Ranking nanobody variants against YhbY

The target is the bacterial ribosome assembly RNA-binding protein YhbY.

Target sequence: MLSGKRRAELRSEAHHLSSSVHVGHSGLTSALIKSLDDSIRTHELVKVQLGKQMEMTARDAAAALAKATRSNVVQVIGKTVTLYRENPELKKKRERKATQD

Starting nanobody, numbered sequentially rather than by an antibody scheme: QVQLVETGGGLVQPGGSLRLSCTASGFDILFSRMNWVRQAPGKGLEWLSGINGFNGKTSYADSVKGRFTISRDNAKNTLYLQMNSLQPDDTAVYFCAFGPLDGPIRDLGELQYWGQGTQVTVSS

In silico complex, binder last:
């Protein structure tokens, strides 16, 4: 669940990201969705470059990917989709490190 | 493991109707483009209809427009084909086949999963 404030913060962070997941010629396959889910688990905030020849809109593709990976759509700009899912284990590690420093 | 199982085929008189079902296991149909394809005796594969599992957009071959209706029930993970006004030249083995969610309509080469097929015979 993302508040409007949290979404705005994530959009600001995403501005500096380059795309880390690219949808290839084979399209939105189970393999692509699995790869995306793995990337989101590791990086939490991920920018996806959609394919040029899709038989669905970028907004529909973003919604489908977010649902499939249980993540949130932060923004859709052209064929670029930004997704976010917090990883509780990474959050715990950040909190422990901050306390120790 | 993904499996597709068709049911509902059979023998029907000309002008009759049948409803085919295709139940998927091992995959959520919400994230697939689903299709019906048939093969008449001695003929190649003929694409009939497709539906996008996420947004529900449908398409039909000209040969079946107005007579066939594709639908799905995401809760039952099942694809359907309602076939009306059947004629002898609709006699074929009917397959369900699934491909990438964003895939082109009618592209049989991108279909990853195929059912075993169900026979439809239209005869007096």
């Amino acid at each position: 669940m993302l508040s409007g404030k949290r979404r705005a913060e994530l959009r600001s962070e995403a501005h500096h990201l380059s795309s880390s997941v690219h949808v290839g010629h084979s399209g939105l396959t189970s393999a692509l969705i699995k790869s995306l889910d793995d990337s989101i688990r590791t990086h939490e905030l991920v920018k996806v470059q959609l394919g040029k020849q899709m038989e669905m809109t970028a907004r529909d593709a973003a919604a489908a990917l977010a649902k499939a990976t249980r993540s949130n759509v932060v923004q859709v700009i052209g064929k670029t989709v930004t997704l976010y899912r917090e990883n509780p284990e990474l959050k715990k590690k950040r909190e422990r490190k901050a306390t120790q420093d | 493991q993904v499996q597709l199982v068709e049911t509902g085929g059979g023998l029907v008189q000309p002008g009759g109707s049948l409803r085919l079902s295709c139940t998927a296991s091992g995959f959520d149909i919400l994230f697939s483009r689903m299709n019906w394809v048939r093969q008449a005796p001695g003929k190649g594969l003929e694409w009939l209809s497709g539906i996008n599992g996420f947004n529900g957009k449908t398409s039909y071959a000209d040969s079946v427009k107005g007579r066939f209706t594709i639908s799905r029930d995401n809760a039952k993970n099942t694809l359907y084909l309602q076939m009306n006004s059947l004629q002898p030249d609709d006699t074929a083995v009917y397959f369900c086949a699934f491909g990438p969610l964003d895939g082109p309509i009618r592209d049989l080469g991108e279909l990853q999963y195929w059912g075993q097929g169900t026979q439809v015979t239209v005869s007096s």

Every structure and outcome here is a computed prediction, not a lab measurement.

1. The first step puts tryptophan in place of the binder's Phe54 (CDR2), which rests on the target's helical Ala63 and Ala64, and isoleucine in place of Pro100 (CDR3), which meets target Thr29. The binder's predicted hold loosens sharply, so the start remains the running best. No reliable pose emerges to show which substitution is responsible.

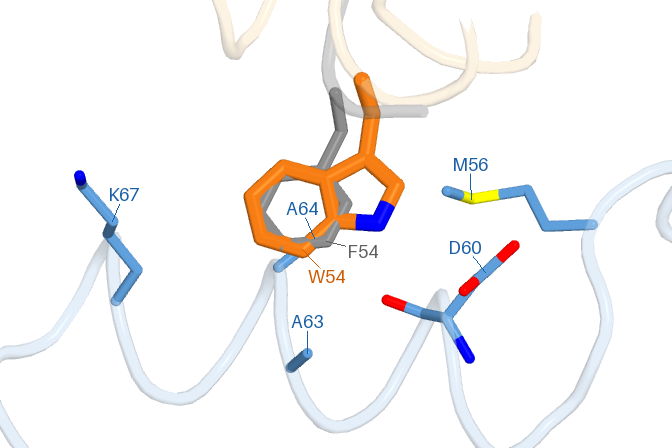
Tryptophan in place of Phe54 near target Ala63 and Ala64, with the old side chain gray, the new one orange and target residues blue. Here and below, any dashes link polar atoms that lie close in one sampled model; some don't hold up in repeat predictions, and the text doesn't count them.

2. Consider leucine in place of Asp102 (CDR3), which lies against target Gly27, Leu28, Met54 and Met56 and hydrogen-bonds to the backbones of Leu28 and Glu55. Predicted affinity rises, making this the running best. Leucine contacts target Leu28, Met56, Ala61 and Leu65, a greasy pocket that probably suits it better than a carboxylate. Elsewhere, binder Arg33 gains a salt bridge to target Glu55, while binder Phe54 and Pro104 reach target Lys67 and His25, respectively.

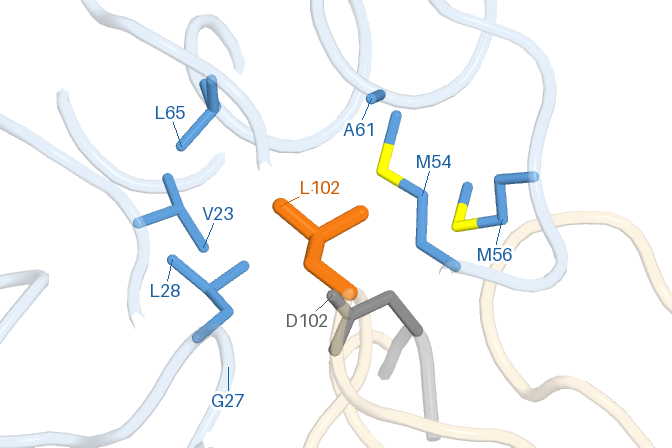
Leucine in place of Asp102, among target Leu28, Met56, Ala61 and Leu65.

3. Next is tyrosine in place of Phe31 (CDR1), which touches target Leu28, Lys67 and Ala68. The variant is predicted to associate about as readily as the running best, and Phe31 stays. Tyrosine keeps the Leu28 and Ala68 contacts but loses Lys67, while binder Arg106 gains a hydrogen bond to the target's His25 backbone. These changes may roughly cancel.

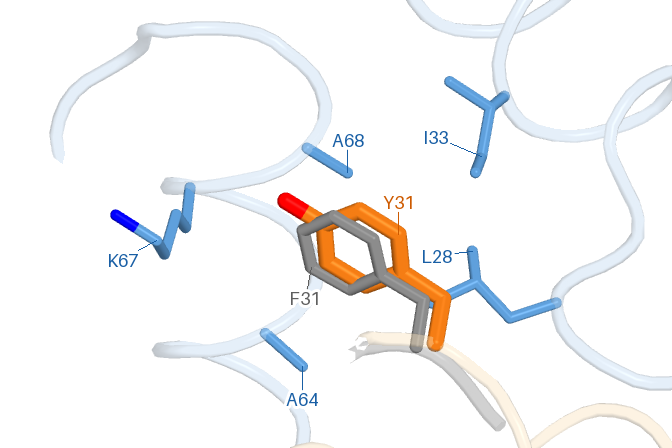
Tyrosine in place of Phe31, beside target Leu28, Lys67 and Ala68.

4. This step pairs serine in place of Arg33 (CDR1), the salt-bridge partner of target Glu55, with proline in place of Ile105 (CDR3), which leans on target Met54 and Glu55. The modelled hold loosens greatly, and neither is kept. The binder cannot be placed with confidence. Losing the charge or constraining the loop with proline could each contribute.

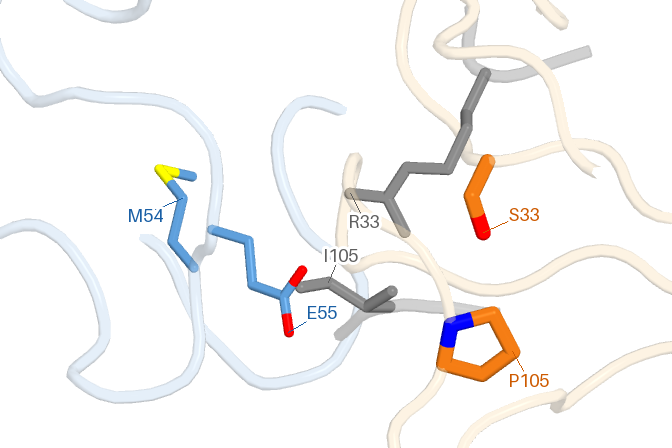
Serine in place of Arg33 and proline in place of Ile105, with target Met54 and Glu55.

5. Consider asparagine in place of Leu101 and leucine in place of Gly103, both in CDR3. Leu101 bonds backbone to backbone with target Leu28 and touches Met56, while Gly103 grazes the target loops around His25 and Met54. Predicted affinity falls far below the running best, with no dependable pose. Lost hydrophobic contact at 101 and crowding at 103 are both plausible.

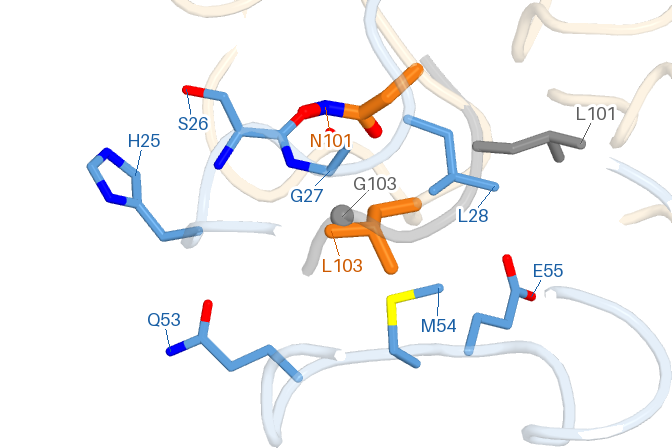
Asparagine in place of Leu101 and leucine in place of Gly103, near target His25, Leu28 and Met54.

6. Here the binder takes leucine in place of Pro100, now only brushing target Ser26, Leu28 and Thr29, and lysine in place of Leu101, the partner of target Leu28 and Met56. It is expected to associate far less readily than the running best. Its placement is uncertain. Charge may be unwelcome beside these nonpolar residues, though losing proline could also alter the loop.

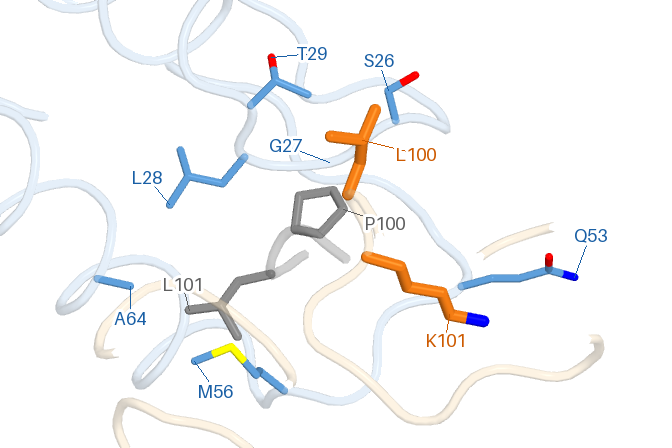
Leucine in place of Pro100 and lysine in place of Leu101, laid onto the earlier pose near target Leu28, Thr29 and Met56.

7. With alanine in place of Gly103, which skims target His25, Gly27, Gln53, Met54 and Glu55, the predicted hold is essentially unchanged, and glycine stays. Alanine lightly touches target His25, Ser26 and Gly27, and binder Leu101 now also presses against target Leu28. There seems to be room for a methyl group but little reward.

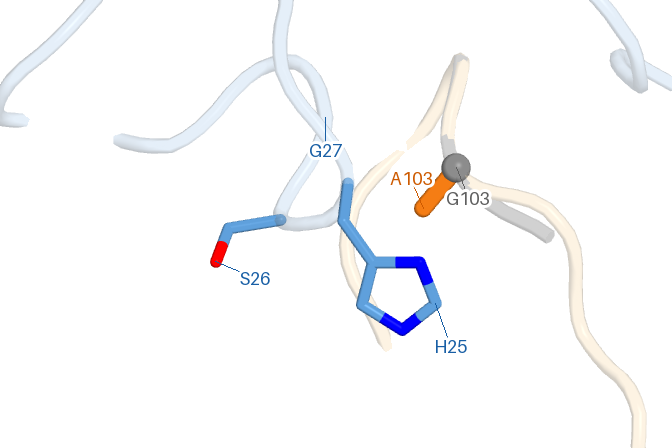
Alanine in place of Gly103, beside target His25, Ser26 and Gly27.

8. Consider serine in place of Phe54, which covers target Met56, Ala63, Ala64 and Lys67, with asparagine in place of Leu102, which occupies the target pocket by Leu28 and Met56. Computed affinity drops steeply, and both are discarded. No trustworthy pose results. Making two hydrophobic contacts polar is a likely cause, but their shares cannot be separated.

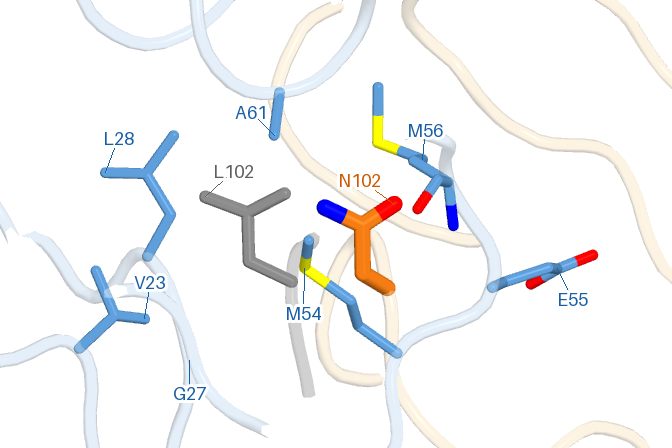
Asparagine in place of Leu102, laid onto the earlier pose among target Leu28, Met56 and Ala61.

9. This step puts tyrosine in place of Leu101, which bonds to the target's Leu28 backbone and touches Met56. The variant is predicted to associate far less readily than the running best and has no convincing pose. As a lone substitution, it shows that position 101 itself is sensitive, perhaps because a larger, more polar side chain cannot fit where leucine does.

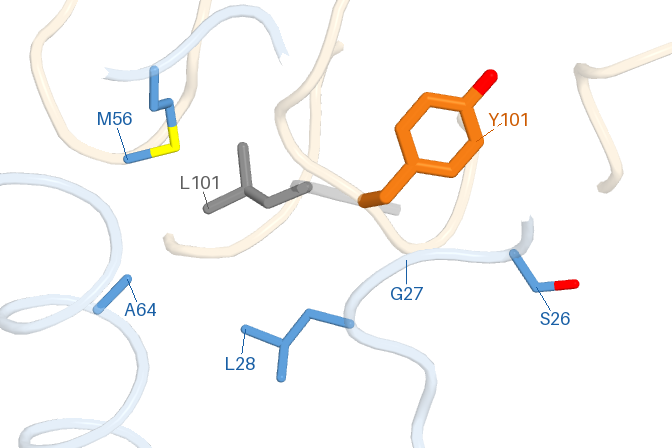
Tyrosine in place of Leu101, laid onto the earlier pose near target Leu28 and Met56.

10. Now comes asparagine in place of Phe54, which lies on the target helix around Ala64, and valine in place of Pro100, in light contact around target Thr29. The predicted hold loosens greatly, leaving the running best as it is. The complex is not reliably modelled. An amide may cover the helix's alanines poorly, though the proline is also gone.

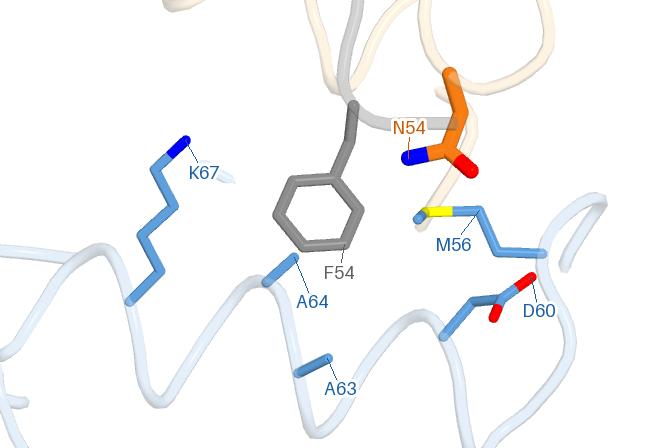
Asparagine in place of Phe54, facing target Ala63, Ala64 and Lys67.

11. Consider leucine in place of Phe54, on that same helical patch, and serine in place of Pro104 (CDR3), which rests against target His25. Predicted affinity is much lower than for the running best, and no clear pose forms. Hydrophobicity alone may not suffice at 54, or the loop may need proline's rigidity.

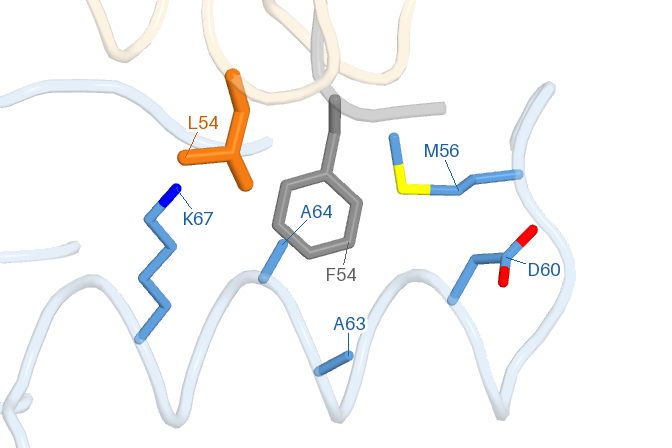
Leucine in place of Phe54, facing target Met56, Ala63 and Ala64.

12. This step combines proline in place of Leu30 (CDR1), which touches target Lys67, with asparagine in place of Glu110 (CDR3), which hydrogen-bonds to target His25. The variant is expected to associate less readily than the running best. Pro30 makes no lasting contact, Asn110 only grazes target Ser26, and binder Leu102 loses target Leu65. Together these losses probably account for the decline.

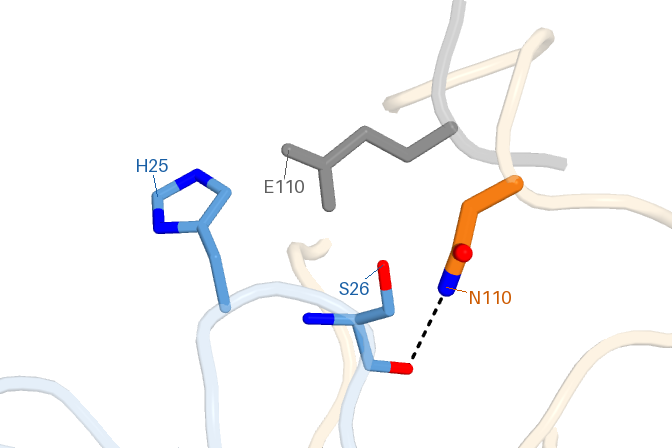
Asparagine in place of Glu110, beside target His25 and Ser26.

13. Next is glycine in place of Leu102, which contacts target Leu28, Met56, Ala61 and Leu65, with tyrosine in place of Glu110, the partner of target His25. The predicted hold tightens, and both enter the running best. Gly102 bonds backbone to backbone with target Glu55, Tyr110 lies against target His25 and Ser26, and binder Leu101 adds packing against target Leu28. The binder's Arg33 salt bridge disappears, as does Phe54's contact with target Lys67. A closer backbone fit may outweigh filling the pocket, but neither substitution can be credited alone.

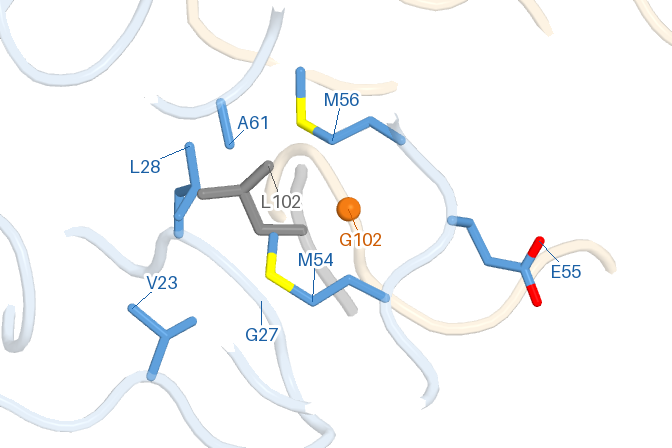
Glycine in place of Leu102, among target Leu28, Glu55 and Met56.

14. Consider glutamine in place of Tyr110, whose ring meets target His25 and Ser26. Predicted affinity is about level, so tyrosine stays. Glutamine hydrogen-bonds to Ser26, suggesting that a polar contact can stand in for ring packing here.

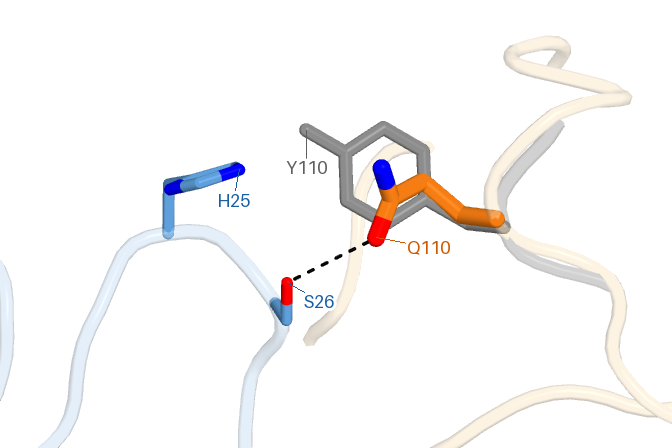
Glutamine in place of Tyr110, beside target His25 and Ser26.

15. Here the binder takes lysine in place of Asn52 (CDR2), which just reaches target Met56, and threonine in place of Gly102, the backbone partner of target Glu55. It is predicted to associate far less readily than the running best, without a dependable pose. Branched threonine might distort the loop, or lysine might bring charge too near Met56.

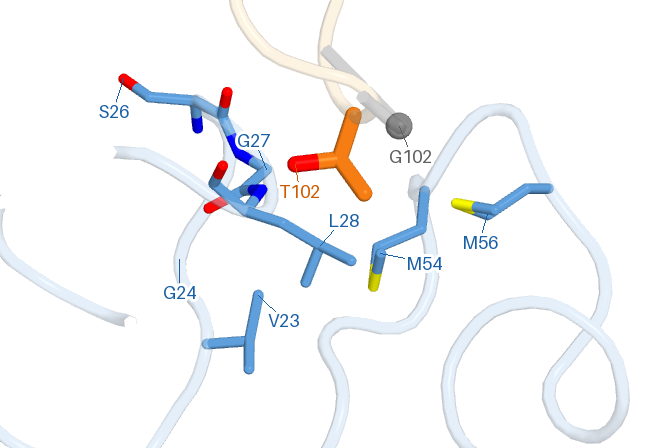
Threonine in place of Gly102, laid onto the earlier pose near target Leu28, Met54 and Met56.

16. This step pairs tyrosine in place of Phe31, which contacts target Lys67 and Ala68, with arginine in place of Leu101, which sits against target Leu28 and Met56. The modelled hold loosens sharply, and neither is kept. No pose is reliable. Since Tyr31 is tolerated in step 3, albeit in an earlier design, suspicion falls on arginine's charge and length.

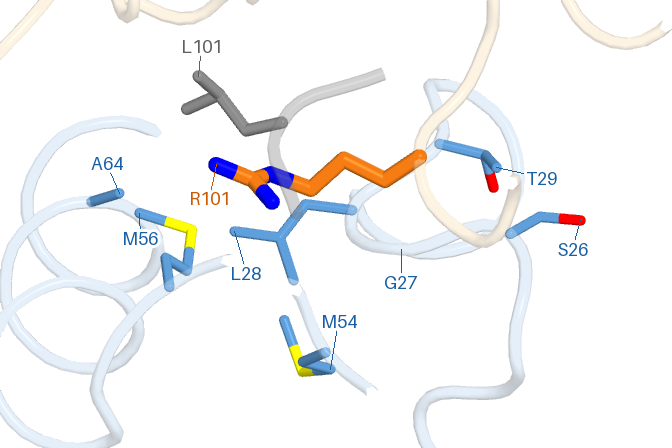
Arginine in place of Leu101, laid onto the earlier pose near target Leu28 and Met56.

17. Consider tyrosine in place of Phe54, on target Ala63 and Ala64, and phenylalanine in place of Tyr110, on target His25 and Ser26. Relative to the running best, predicted affinity is lowered. Both rings keep the same partners, so the contacts do not explain the loss.

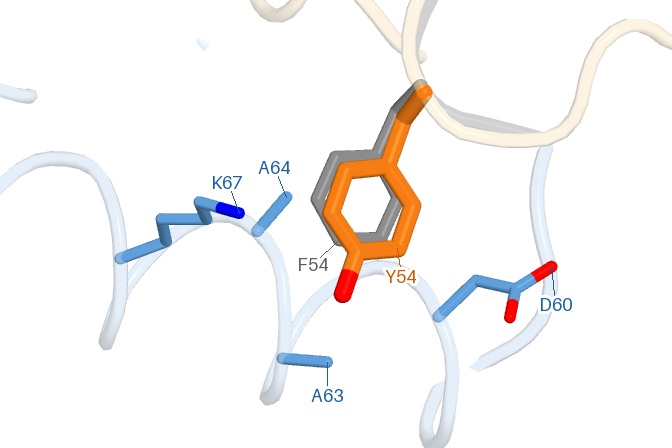
Tyrosine in place of Phe54, facing target Ala63 and Ala64.

18. Now comes leucine in place of Phe31, which meets target Lys67 and Ala68, and lysine in place of Leu101, which meets target Leu28 and Met56. The variant is expected to associate far less readily than the running best and cannot be confidently positioned. Charge at 101 is again suspect, although losing the ring at 31 may contribute.

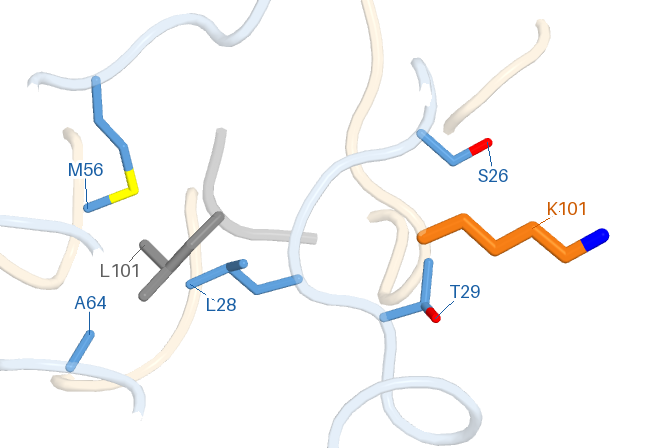
Lysine in place of Leu101, laid onto the earlier pose near target Leu28 and Met56.

19. This step combines glutamate in place of Leu30, which touches target Lys67, with glycine in place of Ile105, which leans on target Glu55. The predicted hold tightens, making this the running best. Glu30 still lies against Lys67 and adds a salt bridge to it, Gly105's backbone hydrogen-bonds to Glu55, and binder Pro100 gains contact with target Ser26. Charge pairing and a more pliable loop may both help, but their effects are not separated.

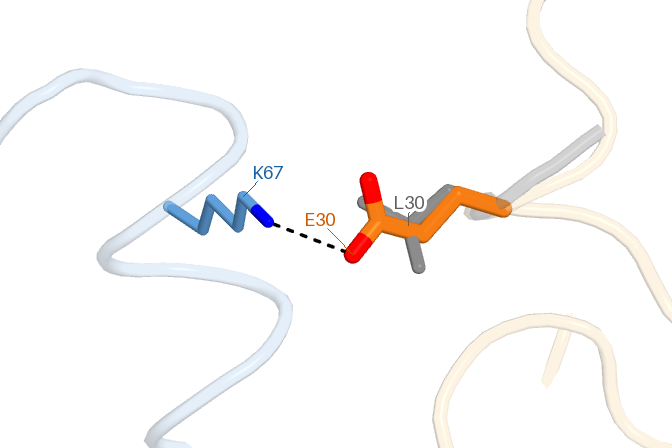
Glutamate in place of Leu30, beside target Lys67.

The best design overall comes from step 19 and differs from the start by Glu30, Gly102, Gly105 and Tyr110. It is predicted to bind far better than the start, with a confidently modelled interface.

Final sequence: QVQLVETGGGLVQPGGSLRLSCTASGFDIEFSRMNWVRQAPGKGLEWLSGINGFNGKTSYADSVKGRFTISRDNAKNTLYLQMNSLQPDDTAVYFCAFGPLGGPGRDLGYLQYWGQGTQVTVSS

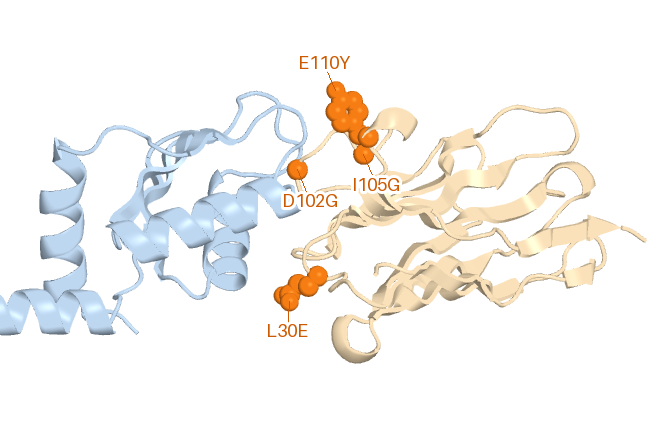
The whole final complex, with the target pale blue, the binder pale orange and side chains that differ from the start as orange spheres.

Along the target's helix, the predictions favor nonpolar rings flanked by polar partners. Binder Phe54 covers target Ala63, Ala64 and Lys67, and binder Phe31 covers Lys67 and Ala68, with tyrosine tolerated at 31 in an earlier design. Binder Glu30 pairs with target Lys67, and binder Asn55, which is never varied, hydrogen-bonds to target Asp60.

Along the target's loops, they favor a CDR3 that binds through its backbone, with leucine at 101 against target Leu28 and Met56 and glycines at 102 and 105 bonding to target Glu55. The binder's Pro100, Pro104 and Tyr110 together cover target His25, Ser26 and Thr29, and glutamine serves about as well at 110.

The clearest thing to avoid is replacing binder Leu101, since every variant with a polar, charged or aromatic residue there is predicted to bind far worse. The predictions also favor keeping Phe54, Pro100 and Pro104, though that evidence comes entirely from paired substitutions.